User: The target is the IrrE N-terminal-like domain-containing protein from Ruminococcus.

Target sequence: MSYISELVQSITAKYGTSSPFEICEAAGVMLMTEPLGSLKGLFTFVADSPVIILSPQTEREDRLLTCAHELGHFFLHSDIARENCLKEFEIFNMKDKVEYEANVFAAHLLIDEDEMMGYLREGSDVYETAMRLRVDPILLNLKLTELNSMGYRFDTGWTGTRLFV

Starting nanobody, numbered sequentially: DVQLVESGGGVVQPGGSLRLSCVASGYTGGFRLAGWYRQAPGKEREKVAHITSSGVTDYADSAKGRFTISRDESKNTVYLQMNSLRPEDTAAYYCRAIFRGTFDAYWGQGTLVTVSS

In silico complex, binder last:
């Protein structure tokens, strides 16, 4: 999704950071930690204020990924979330498109393309590159899949696994 | 040890121009994000401009149309071309960078710009 990549670039230029936590602070998104059962995180509005809630069980790398995913919902899906607080279950159960877009947002935010290309050019495979980038290999594969839609020719045989349910 | 060193500050008359430079040393991976901030006496530090590794820029309203941020990847250098300078642009100007491989920001020591009539 090229428009999501452009959006991520504009956000990082505007706020001067690609850290999801710092973007929350700069954009006025309240970040909370609360038990969420089986969920890793969620995005919602409380009295018209945007809130991201992260599960206390989320490890540090997973906290970055989860926060970036929920920021994707803030920037891409706020109209849906605002009109339907209870519709978090609808968004949670909606078509894979909404979750896919949030994952693409996270992939572009957390993975520096030039750093990724540097490792791949050195001969690192997808898993080694993901380890060096300190990201989930599924997220890296998603970014490569998105780049292929823009004309690149990466091997993306590990597509279709959900990062969030 | 990563260092950012600003240069190009000085005294200039209103309407004049200056070009600030920020050179990174001690790091070879390049900028993920770089920018310029400024702080006038008695005021809070404020954004002037940012530039991403892909070349996307964002400017404070006070800088739009007068200032241009740019970078030279081969020299690990970020520039701020400041045109049509005004007395209210008088401040210490600080380079800020986030390098590839980290989310941490680094700051330079600052360079003073004085616009006096």
């Amino acid at each position: 999704m090229s428009y999501i990549s452009e959006l991520v670039q504009s956000i990082t230029a505007k706020y001067g950071t690609s850290s999801p936590f710092e973007i929350c602070e700069a954009a006025g998104v309240m970040l909370m930690t609360e038990p969420l059962g089986s969920l890793k995180g969620l995005f919602t509005f409380v009295a018209d204020s945007p809130v991201i809630i992260l599960s206390p069980q989320t490890e540090r790398e997973d906290r970055l990924l989860t926060c970036a995913h929920e920021l994707g919902h803030f920037f891409l899906h706020s109209d849906i979330a605002r009109e339907n607080c209870l519709k978090e279950f609808e968004i949670f159960n909606m078509k894979d498109k909404v979750e896919y877009e949030a994952n693409v947002f996270a992939a572009h935010l957390l993975i520096d393309e030039d750093e990724m290309m540097g490792y791949l050019r050195e001969g690192s495979d997808v898993y080694e590159t993901a380890m060096r980038l300190r990201v989930d290999p599924i997220l890296l594969n998603l970014k490569l899949t998105e780049l292929n839609s823009m004309g690149y020719r990466f091997d993306t045989g590990w597509t279709g696994t959900r990062l969030f349910v | 040890d990563v260092q950012l060193v600003e240069s190009g500050g000085g005294v200039v008359q209103p309407g004049g121009s200056l070009r600030l430079s920020c050179v990174a040393s001690g790091y070879t991976g390049g900028f993920r994000l770089a920018g310029w901030y400024r702080q006038a006496p008695g005021k809070e530090r404020e954004k002037v401009a940012h530039i991403t590794s892909s070349g996307v820029t964002d400017y404070a309203d006070s800088a739009k149309g007068r200032f241009t941020i740019s970078r030279d990847e081969s020299k690990n250098t970020v520039y701020l071309q400041m045109n049509s300078l005004r007395p209210e642009d008088t401040a210490a100007y600080y380079c800020r960078a986030i390098f590839r491989g980290t989310f941490d920001a680094y700051w330079g020591q600052g360079t003073l710009v004085t616009v006096s009539s």

All structures and binding outcomes here come from computation, not measurement.

In the binder, Leu33 of CDR1 rests against the target's Gly16, and Ser54 of CDR2 hydrogen-bonds to its Gln9. Is L33F/S54R predicted to be a stronger or weaker binder than the starting design?

Expert: Far weaker, by prediction, with no reliable binding pose. Both replacements add bulk and may crowd the target, but their effects cannot be separated.

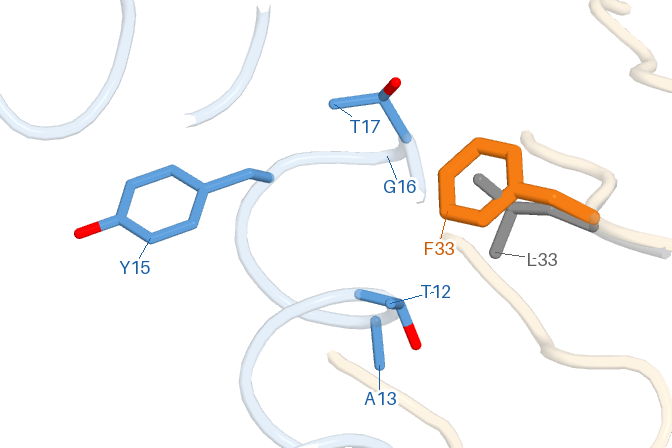
L33F overlaid on the earlier pose near target Thr12, Gly16 and Thr17, with the old side chain gray, the new one orange and target residues blue. These views use one predicted model apiece and draw its polar contacts as dashes; a bond that most other predictions lack is treated as absent in the text.

User: I'm thinking about R32I/I98T. Arg32 in CDR1 hydrogen-bonds to the target's Ser18 and forms a salt bridge with its Glu115, while Ile98 in CDR3 touches its Thr17. Worth it?

Expert: Probably not; predicted binding falls steeply and the pose becomes uncertain. Isoleucine cannot form Arg32's polar bonds, and threonine offers less nonpolar surface at 98. Either could matter.

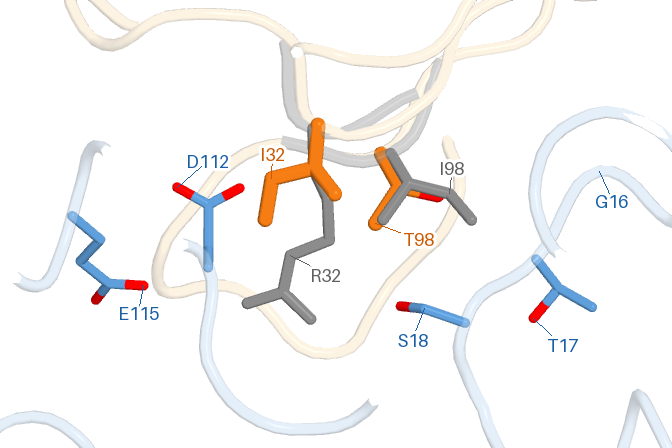
R32I/I98T overlaid on the earlier pose, near target Thr17, Ser18 and Glu115.

User: Evaluate R32A/L33I, which changes that arginine and the leucine beside the target's Gly16.

Expert: It probably underperforms the starting design by a wide margin, and no dependable complex emerges. Losing the salt bridge is again a suspect, though isoleucine's branching near the backbone could also fit poorly.

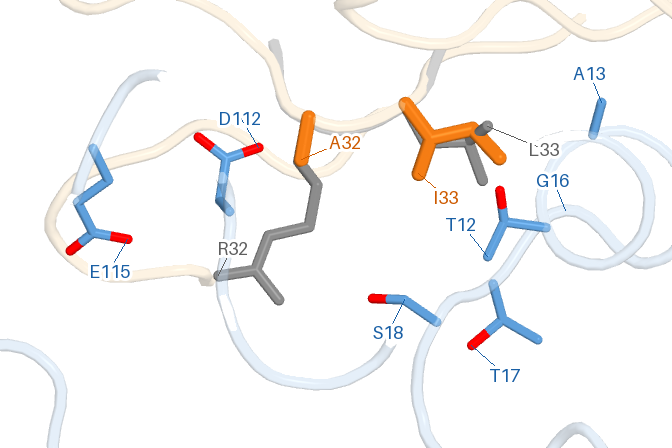
R32A/L33I overlaid on the earlier pose, near target Gly16, Ser18 and Glu115.

User: Is the target predicted to be bound less tightly after R32G/T52D? Besides Arg32, this replaces CDR2's Thr52, which hydrogen-bonds to the target's Gln9 and touches its Ala13.

Expert: Yes, much less tightly in the prediction, with no settled pose. Glycine removes the arginine side chain, and aspartate brings charge toward a nonpolar methyl group. These paired replacements suggest Arg32 matters without isolating it.

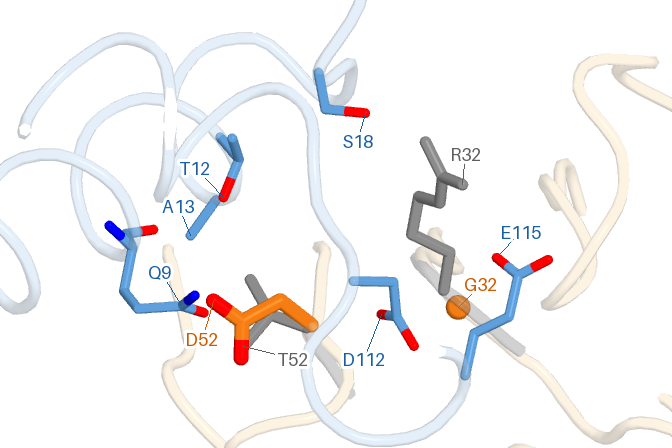
R32G/T52D overlaid on the earlier pose, near target Gln9, Ala13 and Glu115.

User: Phe103 in CDR3 lies against the target's Ser18 and Ser19. Is F103H expected to make a stronger binder or a weaker one?

Expert: A stronger one, by prediction, and this variant becomes the working design. His103 makes no consistent target contact, so the contacts don't explain the gain. A smaller, more polar ring may be easier to accommodate near two serines.

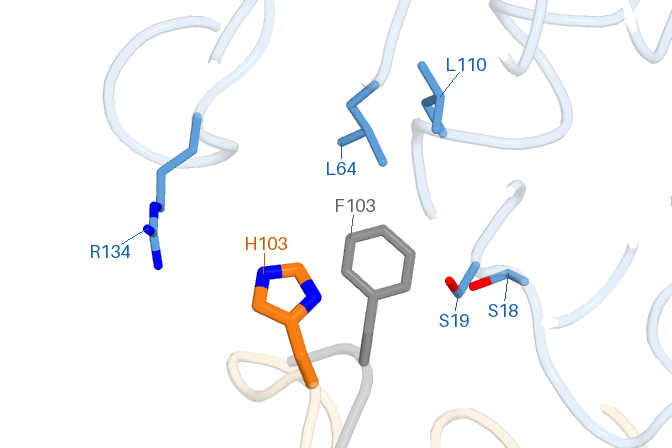
F103H with target Ser18, Ser19 and Leu64.

User: Is D58S worth trying? Asp58 in CDR2 sits against the target's Ala13 and Lys14.

Expert: Probably not; binding is predicted to drop sharply from the working design, leaving no trustworthy pose. Serine is shorter and uncharged, so it may lose both the fit and an attraction to the lysine, although no salt bridge is modelled there.

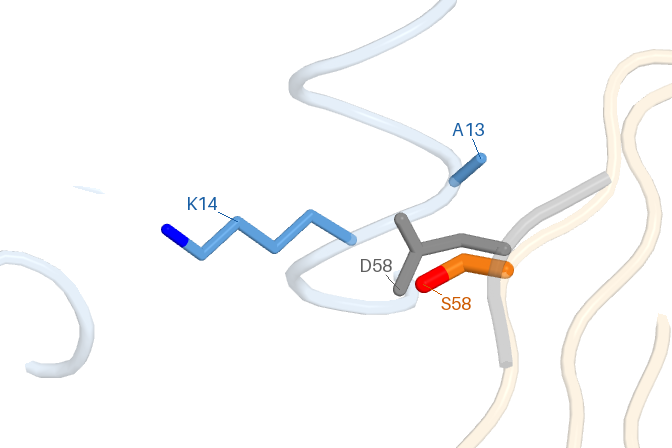
D58S with target Ala13 and Lys14.

User: How does R100Y compare? Arg100 in CDR3 forms salt bridges with the target's Asp112 and Asp114.

Expert: It probably outperforms the working design, and it is carried forward alongside His103. Tyr100 lies against the target's Asp114 and Glu115. Its broad ring may cover this surface well enough to outweigh the salt bridges, which often contribute little when exposed to water.

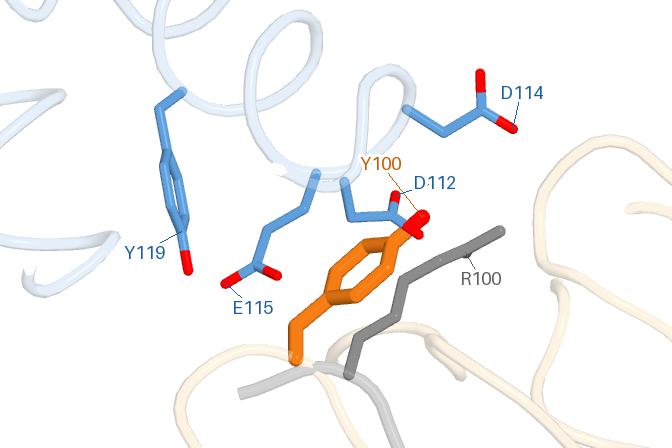
R100Y with target Asp112, Asp114, Glu115 and Tyr119.

User: Val56 in CDR2 touches the target's Gln9. Is V56Q expected to loosen binding?

Expert: Yes, the predicted hold is looser. Gln56 still touches that glutamine, but the binder's Thr52 loses its hydrogen bond to it, and the binder's His50 trades contact with the target's Ala13 for Tyr15. The longer side chain may unsettle its neighbors, so valine stays.

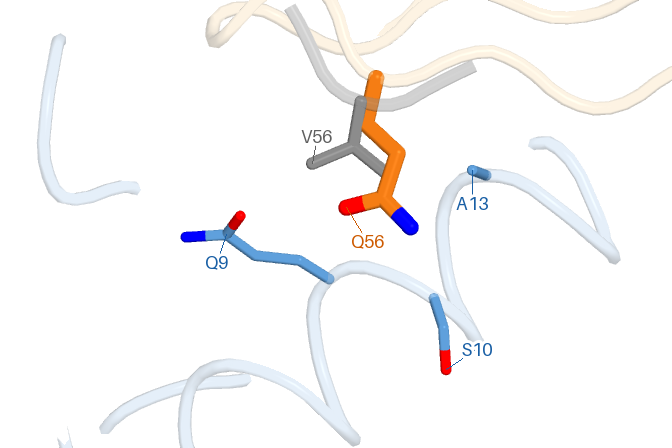
V56Q with target Gln9, Ser10 and Ala13.

User: Is T52Y/V56W modelled as stronger or weaker? Thr52 and Val56 both meet the target's Gln9, and Thr52 also touches its Ala13.

Expert: Much weaker, according to the prediction, with no credible docking arrangement. Two large aromatics may be too much for this close approach to the target's helix, though neither can be singled out.

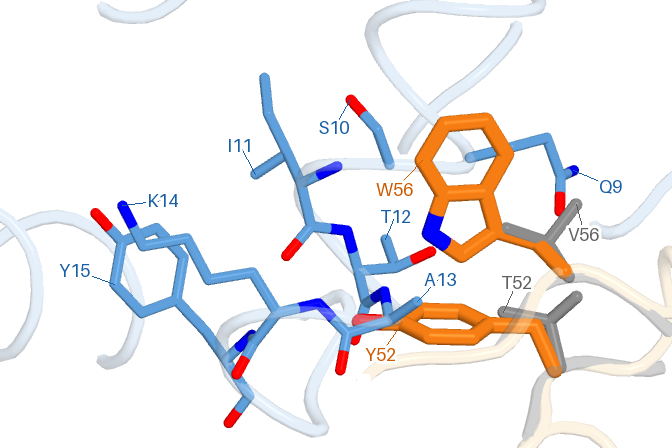
T52Y/V56W overlaid on the earlier pose, near target Gln9, Thr12 and Ala13.

User: What about L33N? In the working design, Leu33 contacts the target's Thr12, Gly16 and Thr17.

Expert: Probably not worthwhile by itself; binding is predicted to fall. Asn33 hydrogen-bonds to the backbone of the target's Thr12 and keeps the other two contacts. However, the binder's Thr52 loses its bond to the target's Gln9, and His50 and Arg32 shift their contacts. With these neighbors, the new bond apparently doesn't cover the cost.

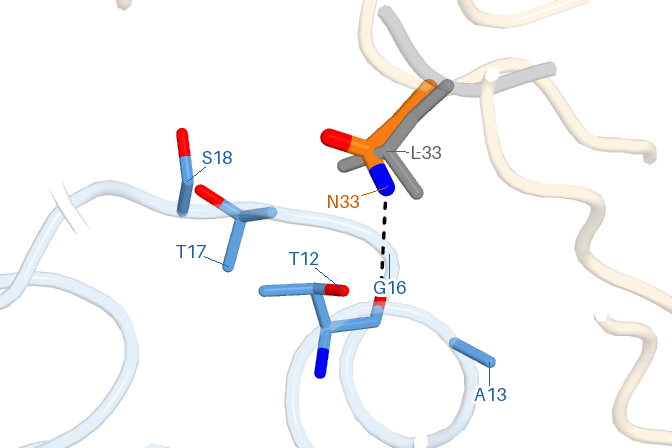
L33N with target Thr12, Gly16 and Thr17.

User: Evaluate D58Y, replacing the aspartate beside the target's Ala13 and Lys14.

Expert: It probably falls far short of the working design, and its pose is unresolved. Since small serine and large tyrosine both fare badly, the missing negative charge is a plausible common cause.

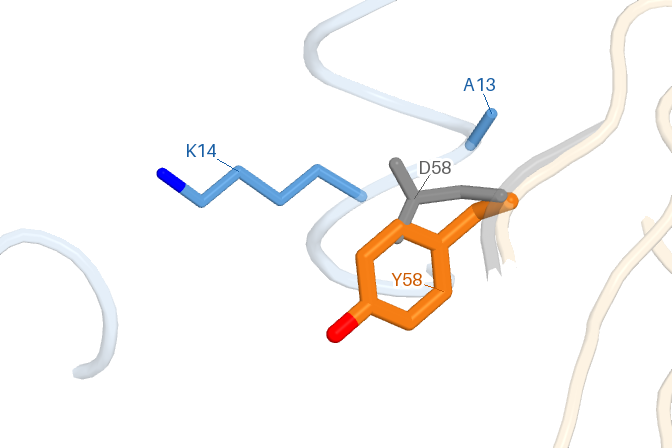
D58Y overlaid on the earlier pose, near target Ala13 and Lys14.

User: Gly101 in CDR3 hydrogen-bonds through its backbone to the target's Glu115. Is predicted binding less tight after G101R?

Expert: Yes, far less tight, as modelled. Arg101 only grazes Glu115, and the binder's Arg32 loses its salt bridge to that glutamate, bonding instead to the backbone of the target's Leu109. Glycine probably allows a close approach that a long side chain disrupts, even with a complementary charge.

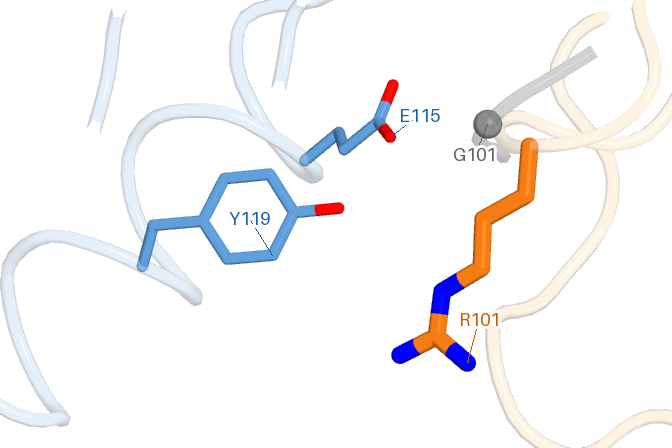
G101R with target Glu115 and Tyr119.

User: Leu33 touches the target's Thr12, Gly16 and Thr17, while Thr52 bonds to its Gln9 and touches its Ala13. Which describes the prediction for L33N/T52I, stronger or weaker?

Expert: Stronger, as computed, and both replacements join the working design. Asn33 again bonds to the backbone of the target's Thr12, while Ile52 nestles against Gln9, Thr12 and Ala13 on that helix. Because L33N alone is unfavorable, T52I makes the difference in this pairing. Threonine's hydrogen bond is lost beside Asn33 anyway, so a larger nonpolar side chain may use the space better. T52I alone is untested.

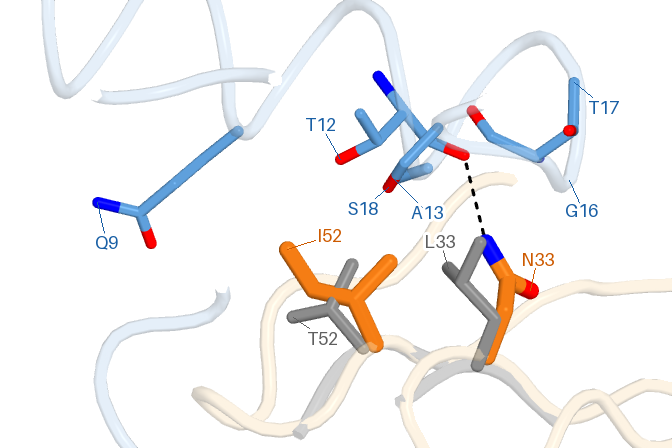
L33N/T52I with target Gln9, Thr12, Ala13 and Gly16.

User: Would N33H/I98N be worth it? Asn33 has that backbone bond and touches the target's Gly16; Ile98 leans on its Thr17.

Expert: Probably not; a decline in binding is expected. His33 contacts the target's Gly16, Thr17 and Ser18 but lacks the backbone bond, while Asn98 leaves Thr17 and only brushes Gly16. Either loss could be responsible.

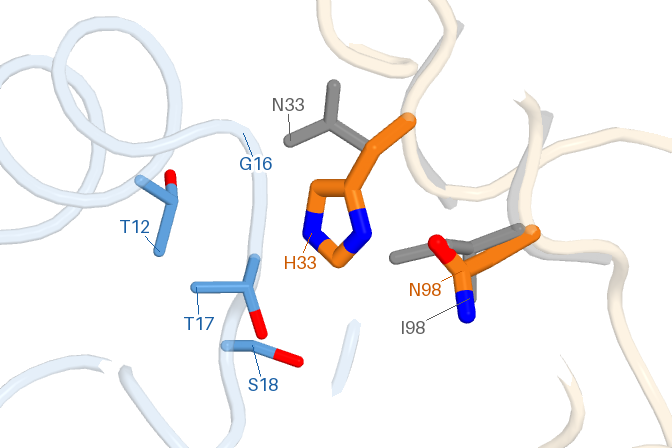
N33H/I98N with target Thr12, Gly16, Thr17 and Ser18.

User: Assess D58R, which reverses the charge next to the target's Ala13 and Lys14.

Expert: It probably underperforms the working design badly. Arg58 touches the lysine but not the alanine. The binder's Lys47 and His50 lose their bonds to that lysine's backbone, and Arg32 loses its salt bridge. Repulsion may shift the whole binder, consistent with all three replacements at 58 removing a useful negative charge.

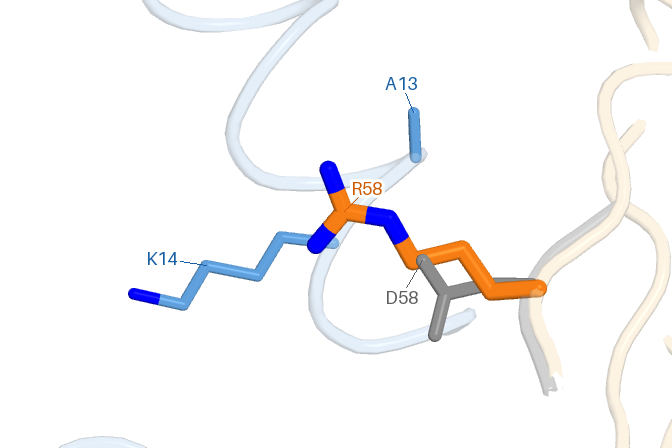
D58R with target Ala13 and Lys14, the old binder overlaid on the new pose.

User: Arg32 now touches the target's Asp112 and pairs with its Glu115. Is R32N expected to weaken the grip?

Expert: Yes, greatly, in the prediction, and no convincing pose remains. This variant isolates position 32. Asparagine is polar but short and neutral, which suggests that arginine's reach, its charge or both are needed.

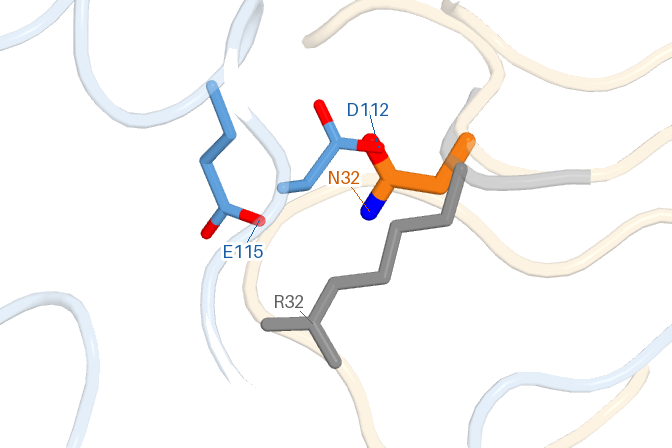
R32N overlaid on the earlier pose, near target Asp112 and Glu115.

User: In CDR3, Arg96 hydrogen-bonds to the backbone of the target's Gly16, and His103 skims its Ser18, Ser19 and Leu64. Is R96Y/H103Q predicted to be stronger or weaker?

Expert: Far weaker, as computed, without a well-defined pose. Losing Arg96's bond seems the likelier cause, given how little His103 touches, but the pair leaves that open.

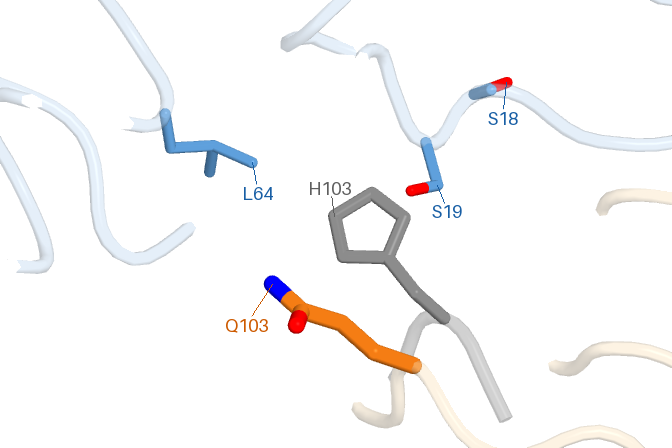
H103Q overlaid on the earlier pose, near target Ser18, Ser19 and Leu64.

User: And V56F, changing the valine against the target's Gln9? Worth it?

Expert: Probably not; a large loss of binding is predicted, and the placement is unreliable. Glutamine, phenylalanine and tryptophan are all larger than valine, and every variant carrying one here does worse, suggesting limited room.

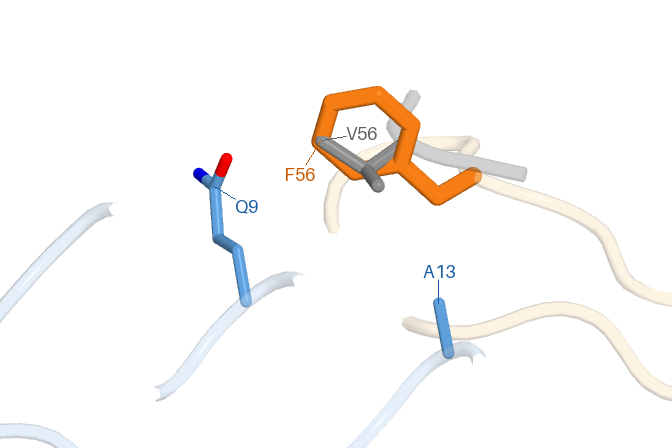
V56F with target Gln9 and Ala13.

User: Which design is best overall, and what does this target want?

Expert: The best carries L33N/T52I/R100Y/F103H. It is predicted to bind far better than the starting design, with a confidently modelled interface.

Final sequence: DVQLVESGGGVVQPGGSLRLSCVASGYTGGFRNAGWYRQAPGKEREKVAHIISSGVTDYADSAKGRFTISRDESKNTVYLQMNSLRPEDTAAYYCRAIFYGTHDAYWGQGTLVTVSS

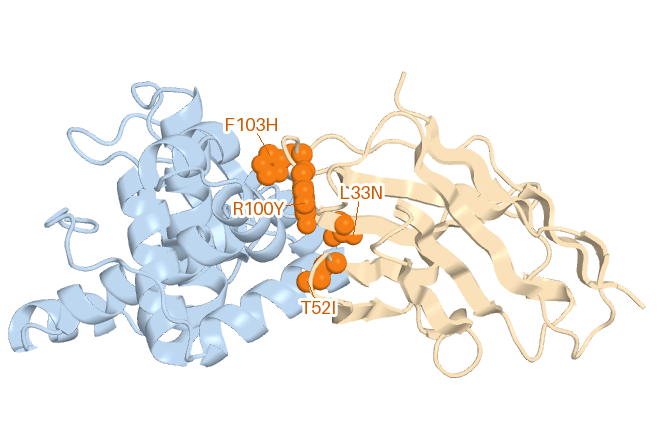
The whole final complex, with the target pale blue, the binder pale orange and side chains that differ from the start as orange spheres.

Along the target's helix and loop from Gln9 to Thr17, the predictions favor a close fit with hydrogen bonds to the backbone. The binder's Asn33, His50, Arg96 and framework Lys47 supply those bonds, with Asn33 favored when paired with Ile52. Nonpolar contact comes from Ile52, compact Val56 and Ile98, and position 58 prefers aspartate beside the target's Lys14.

At the target's acidic patch of Asp112, Asp114 and Glu115, the predictions favor a long, positive Arg32, an aromatic Tyr100 and a glycine at 101, while the binder's Ser53 and Ser54 add hydrogen bonds. At the interface's edge, histidine is preferred to phenylalanine at binder position 103.

The predictions argue against replacing Arg32 or Asp58, enlarging Val56 or Gly101, and adding positive charge simply because the nearby target surface is acidic.